The site on this gamma-glutamylcyclotransferase family protein from Alphaproteobacteria posed a mixed chemical problem. Its helices presented alanines and leucines among charged and polar side chains, many of them on loops and several of them arginines. A nanobody covering such a surface has to bury the nonpolar groups while compensating the polar ones for the water they lose.

Target sequence: MADGTARVFVYGTLMRGARNAALLDGAVLVAADATTAEARFVMRQFASSSSPGKQTPGVLAGGGGFVRGEIYAVDEAGLAALDRLEQNGARYRREWAAMSDGGHAWIYLLIAPDPPSERQDRIGHDPATGTFWWERAEPATD

Starting nanobody: DVQLQASGGGSVQAGGSLRLSCVASQNIGDFNIMGWYRQVPGSQRERVALIFGDFTIYAGSVEGRFTISRDNAKNSIYLQMNNLKPEDSAVYYCRASDYSGYWGQGTQVTVSS

Computed backbone of the complex, before any changes:
């Protein structure tokens, strides 16, 4: 019997400190540092349609890499809000994927990509491990 | 840069209603997450309500009593607060997700028992 929560893996604007993090206020942070267990993804950066002048990462299936991010547990209302934000079934599709902690979580994969941004400066990639990540904060002024 | 200005606070007795307004200096896209937060002196700001597109989220303590709404023609969001309780007393702020380092001005809500 499910307790009405779902695990969601986030890798972009929903992470702590990123511009959409408020949507996950009150959700349980399950893993602060997690990676997909399968090397079948690629990450690119795109111009945000909802935040002019800002960049947004998208993870696509069909690449050969892992993705680094965070895992949250959300209730049904939280999952519905994420589906609405990501336009599930149109711009993104959530898929159930294995994670480095031995469990599974929903990941939103980009399925209707615009051309990638000329800016890819916030996409990290470790060629030794094949892992992608997104630099969530603009460069600090400290 | 988007500037946000909150207004509509005041004093009411418990059970009363108030309507807060937040006007932005320029158009904000529908999927920009906007919302209301509140702060009691000495505490952290807490999320009260969010709106993006036609989707809304509420803190459990206000659900069923508060309604957030958007009027894109006026670059505004609103918070209708009904059945107010003394614990709703706070300074209320509005915020947009694209403008994470800047809070709009606050508006004081005081609810007397």
């Amino acid at each position: 019997m499910a307790d009405g929560t779902a695990r969601v893996f986030v890798y972009g604007t929903l992470m702590r400190g990123a511009r959409n993090a408020a949507l996950l206020d009150g959700a349980v942070l399950v893993a602060a540092d997690a990676t997909t267990a399968e090397a079948r993804f690629v990450m690119r950066q795109f111009a945000s349609s909802s935040s002019p002048g800002k960049q947004t990462p998208g993870v696509l299936a069909g690449g050969g890499g892992f993705v680094r991010g965070e895992i949250y547990a959300v209730d049904e209302a939280g999952l519905a809000a994420l589906d609405r934000l990501e336009q599930n079934g149109a711009r993104y599709r959530r898929e159930w994927a294995a994670m480095s902690d031995g469990g599974h979580a929903w990941i939103y994969l980009l399925i209707a990509p615009d051309p990638p941004s000329e800016r890819q400066d916030r996409i990290g990639h470790d060629p030794a491990t094949g892992t992608f990540w997104w630099e969530r904060a603009e460069p600090a002024t400290d | 840069d988007v500037q946000l200005q909150a207004s509509g606070g005041g004093s009411v007795q418990a059970g009363g209603s108030l309507r807060l307004s937040c006007v932005a200096s320029q158009n904000i896209g529908d999927f920009n997450i906007m919302g209301w937060y509140r702060q009691v002196p000495g505490s952290q700001r807490e999320r009260v309500a969010l709106i993006f597109g036609d989707f809304t989220i509420y803190a459990g303590s206000v659900e069923g009593r508060f309604t957030i709404s958007r009027d894109n023609a006026k670059n505004s969001i609103y918070l209708q607060m009904n059945n107010l309780k003394p614990e709703d007393s706070a300074v209320y702020y509005c915020r947009a997700s694209d403008y994470s380092g800047y809070w709009g001005q606050g508006t004081q809500v005081t609810v007397s028992s």

Residues are numbered sequentially along each chain, not by an antibody scheme. All structures and binding effects described here were computed, not measured. Each step made substitutions in the template, meaning the best design up to that point.

In the starting model, binder F52 and F55 in CDR2 lay against the target helix bearing A81 and R84, and binder D54 formed a salt bridge with that arginine. Binder F31 and I33 in CDR1 touched target R84 and N20, respectively, while D98 in CDR3 hydrogen-bonded to target S51.

## Step 1: D54, F55 and D98

The combination of D54→Y, F55→D and D98→Q scored below the starting design. It replaced the salt-bridge partner of target R84, the ring covering target A80, A81 and R84, and the hydrogen-bond partner of target S51. The variant could not be placed reliably on the target, and no single substitution could be blamed.

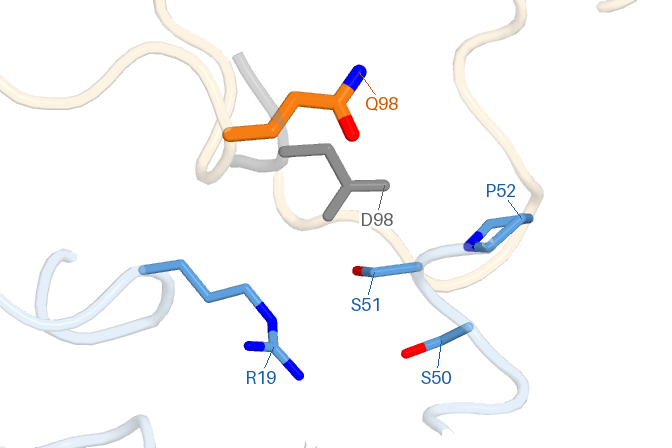
D98→Q near target R19, S50, S51 and P52, with the old side chain in gray, the new one in orange and target residues in blue. Each close-up shows one of several predicted models, with close polar atoms joined by dashes; the discussion ignores those that don't recur across predictions.

## Step 2: I33

I33→V was computed to be strongly unfavorable. Isoleucine had rested against target N20, and valine is one carbon smaller. The model gave no dependable binding geometry, so contacts could not explain the size of the loss.

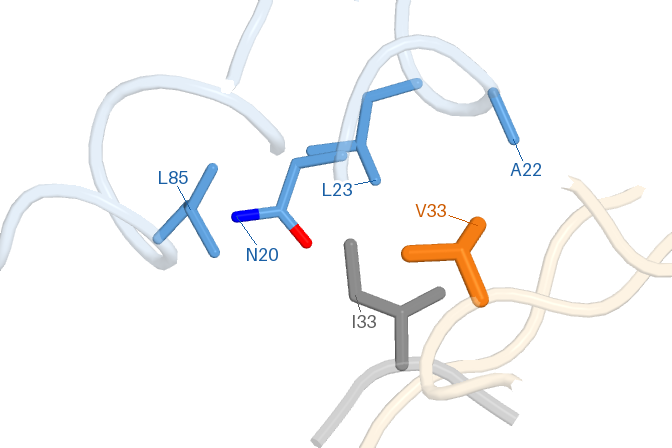
I33→V beside target N20, A22, L23 and L85.

## Step 3: S97

S97→T underperformed the template in silico. This CDR3 serine had only grazed target R19 and N20. Threonine keeps the hydroxyl and adds a methyl group, but the variant's placement was uncertain and the cause remained unclear.

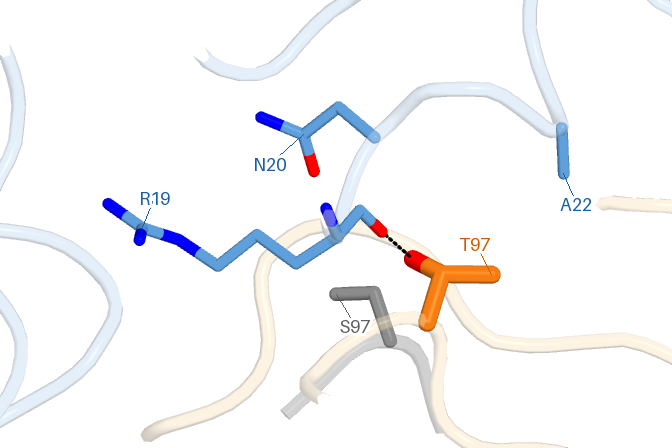
S97→T beside target R19, N20 and A22.

## Step 4: F31, F52 and F55

Together, F31→L, F52→Y and F55→I were predicted to be very harmful, and the starting design remained the template. All three phenylalanines had touched target R84, with F52 also meeting target L23, A81 and L85. Removing two rings or bringing a hydroxyl into a nonpolar patch may have disrupted packing, but no reliable complex emerged to distinguish these possibilities.

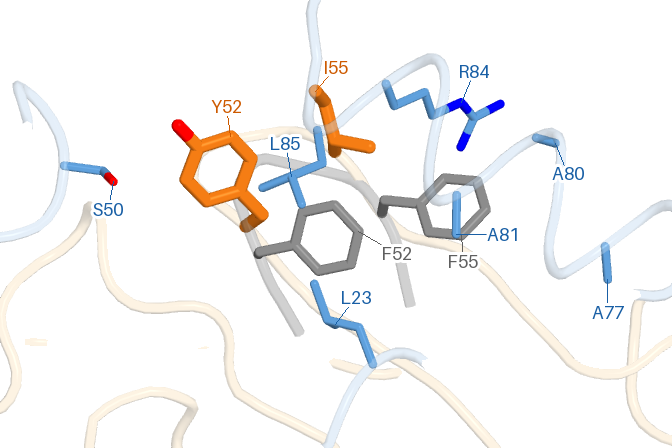
F52→Y and F55→I with target residues including L23, A81, R84 and L85.

## Step 5: N32, F55 and Y99

A design with N32→D, F55→Y and Y99→E scored far above the template and replaced it. Neither N32 nor Y99 had engaged the target consistently. D32 now formed a salt bridge with target R19 and hydrogen bonds to N20, S50 and S51, while E99 paired with target R122 and lay against A18 and R19. Y55 retained packing on target A81 and R84.

Elsewhere, binder R47 gained a hydrogen bond to the backbone of target L23, and binder F31 and D98 lost their contacts with target R84 and S51. Matching two carboxylates to target arginines plausibly drove the gain, although none of the substitutions was tested alone.

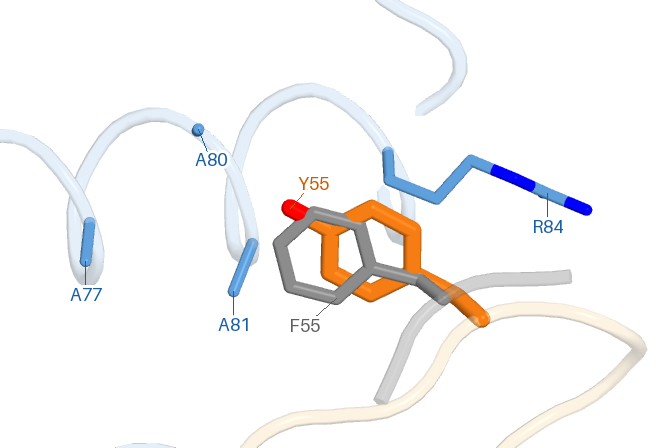
F55→Y beside target A77, A80, A81 and R84.

## Step 6: I33 and I57

Pairing I33→V with I57→L was computed to be favorable, and both were carried forward. V33 kept the contact with target N20 and added L23, while L57 extended its position's reach from target A81 to A77 as well. Binder D32 gave up target N20 and S50 for a salt bridge with K54 and packing on R19, and binder D30 gained a backbone hydrogen bond to target K54.

The same valine had fared badly in step 2. Its effect therefore appeared to depend on context, perhaps on L57 or the neighboring D32.

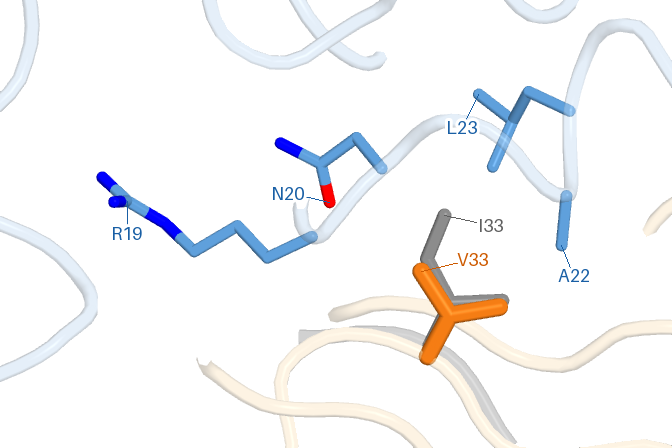
I33→V with target R19, N20, A22 and L23.

## Step 7: D98

D98→E was predicted to be harmful. Aspartate had made only marginal contact with target R19 and K54, whereas the longer glutamate formed a salt bridge with K54. However, binder D30 and D32 lost their bonds to that lysine, and D32 returned to target N20 and S50. The new ion pair seemed to displace a better arrangement.

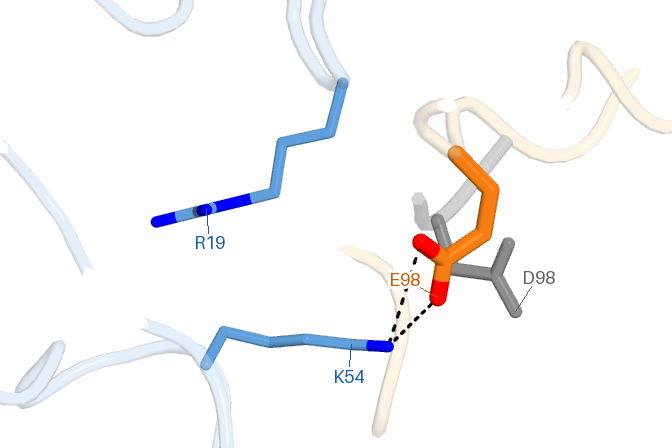
D98→E near target R19 and K54.

## Step 8: G53 and S97

With G53→D and S97→T, the design scored below the template. Position 53 made no persistent target contact before or after, and threonine preserved the serine's hydrogen bond to the backbone of target R19. The contacts did not account for the decline.

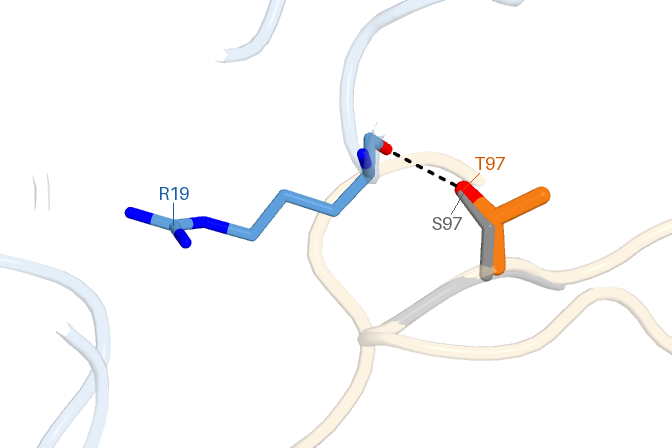
S97→T next to target R19.

## Step 9: Y55

Y55→D outperformed the template in silico and was retained. Tyrosine had leaned on target R84; aspartate kept that contact and added a salt bridge. Since this was the only substitution, charge pairing was the likely source of the gain. Aspartate here had also been part of the unfavorable step 1, but on a different template and with two other changes.

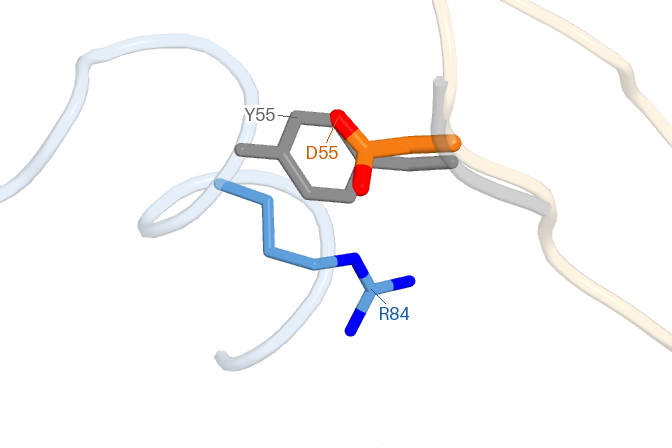
Y55→D next to target R84.

## Step 10: S100

S100→G was predicted to be harmless but offered no advantage, so serine stayed. Neither residue made lasting contact with the target, consistent with a position that contributed little to the interface.

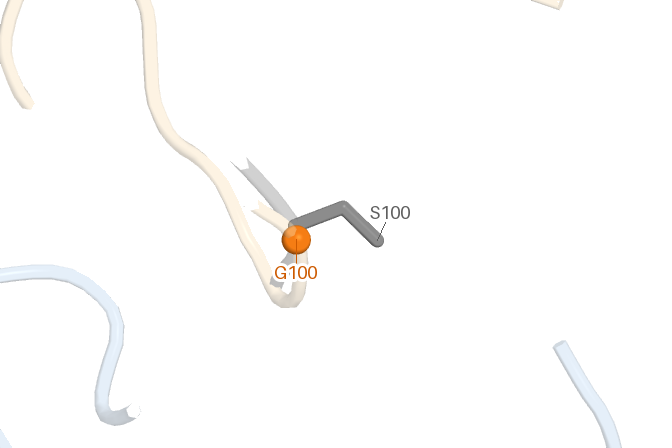
S100→G, with no target residue close enough to be drawn.

## Step 11: D30 and D55

D30→S with D55→E scored about level with the template, which was kept. The hydrogen bond from position 30 to target K54 survived, as expected for a backbone interaction. Glutamate reproduced both the packing and the salt bridge with target R84, suggesting that either acidic side chain could serve at position 55.

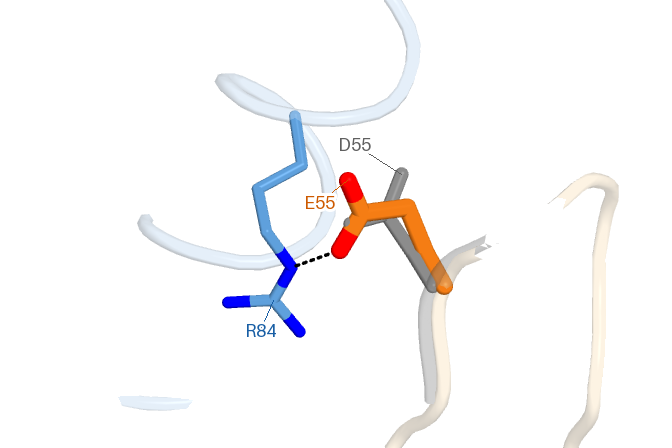
D55→E next to target R84.

## Step 12: V33 and D98

The pair V33→K and D98→S was computed to be highly unfavorable. K33 still touched target N20 and L23 and added a hydrogen bond to N20, while S98 stayed at the fringe of the interface. The hydrogen bonds from binder D30 to target K54 and from binder S97 to target R19 disappeared, as did a close approach of like charges between binder E99 and target E138. A long, positive side chain may have fitted poorly near target L23 and R19, though its effect was not separated from that of losing D98.

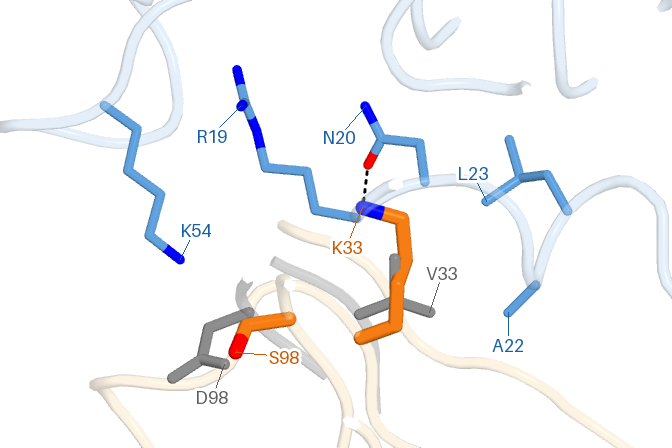
V33→K and D98→S with target R19, N20, A22, L23 and K54.

## Step 13: D32 and F52

Combining D32→S and F52→M gave a design that scored far below the template. Serine still touched target R19 but lacked the salt bridges to R19 and K54 and the hydrogen bond to S51. Methionine reached only target L23, where phenylalanine had also covered A81 and L85. Binder V33 additionally lost target L23, and binder D55 lost target R84. Charge pairing and nonpolar packing both eroded, so either substitution could have been responsible.

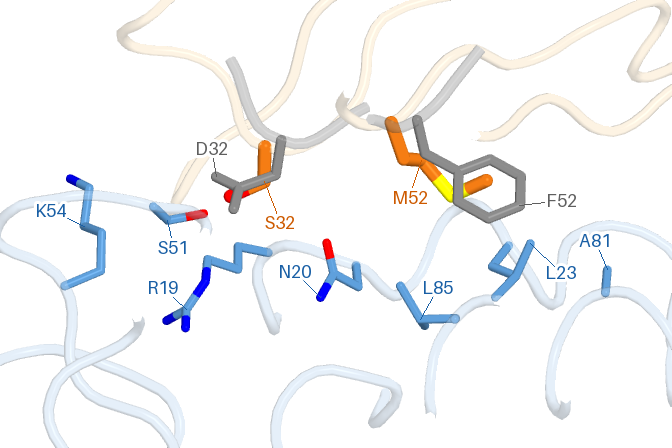
D32→S and F52→M with target residues including R19, L23, S51, K54, A81 and L85.

## Step 14: D32, L57 and D98

The variant carrying D32→W, L57→M and D98→E underperformed by a wide margin in silico. Tryptophan held none of the aspartate's contacts, M57 kept target A81 but lost A77, and E98 touched target K54 without forming a salt bridge. Binder D30 and S97 also lost their hydrogen bonds to the target. Together with step 13, this suggested that D32 mattered, although neither step isolated it.

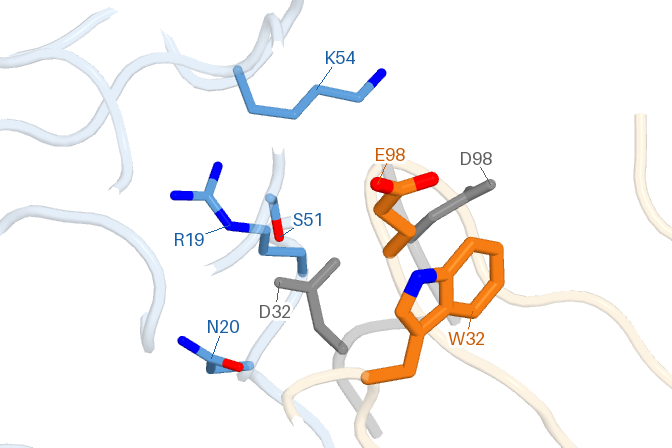
D32→W and D98→E with target R19, N20, S51 and K54.

## Step 15: R95

R95→F was computed to be roughly neutral and was not adopted. Arginine had scarcely reached target A22, whereas phenylalanine packed against it. The added nonpolar contact brought no evident net benefit.

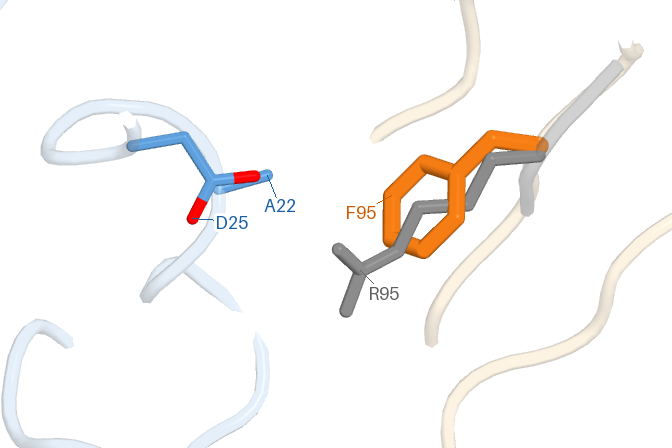
R95→F near target A22 and D25.

## Step 16: F52

F52→W scored on a par with the template, so phenylalanine remained. Tryptophan maintained packing on target L23 and A81 but not L85. The patch apparently tolerated a larger aromatic ring without rewarding it.

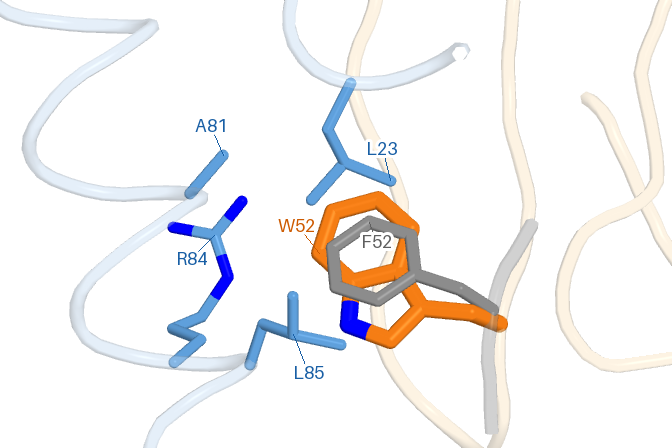
F52→W beside target L23, A81, R84 and L85.

## The final design and the target's preferences

The best design was the template established in step 9. It scored far above the start, had a confidently predicted interface, and carried N32→D, I33→V, F55→D, I57→L and Y99→E.

Final nanobody: DVQLQASGGGSVQAGGSLRLSCVASQNIGDFDVMGWYRQVPGSQRERVALIFGDDTLYAGSVEGRFTISRDNAKNSIYLQMNNLKPEDSAVYYCRASDESGYWGQGTQVTVSS

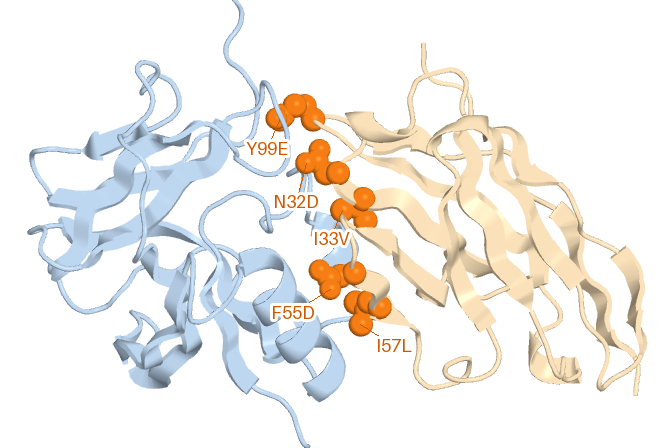
The whole final complex, with the target in pale blue, the binder in pale orange and side chains that differ from the start as orange spheres.

The predictions favored acidic binder side chains facing the target's basic residues: aspartate at 32 for target R19 and K54, aspartate or glutamate at 55 for target R84, and glutamate at 99 for target R19 and R122, despite the nearby target E138. Over the helices, they favored an aromatic residue at binder position 52 against target L23 and A81, supported by binder V33 and L57, which helped as a pair. Binder framework residues Y37 and R47 supplied hydrogen bonds to the target's A22–D25 stretch and binder L50 packed there, but none of these was varied. Serine was preferred to threonine at binder position 97, against the backbone of target R19.

The predictions disfavored combinations that removed binder D32, placed lysine at 33 or replaced the three interface phenylalanines at once. They also disfavored glutamate at 98, which appeared to compete with CDR1 for target K54: an added salt bridge was not predicted to help when it cost existing bonds to the same partner.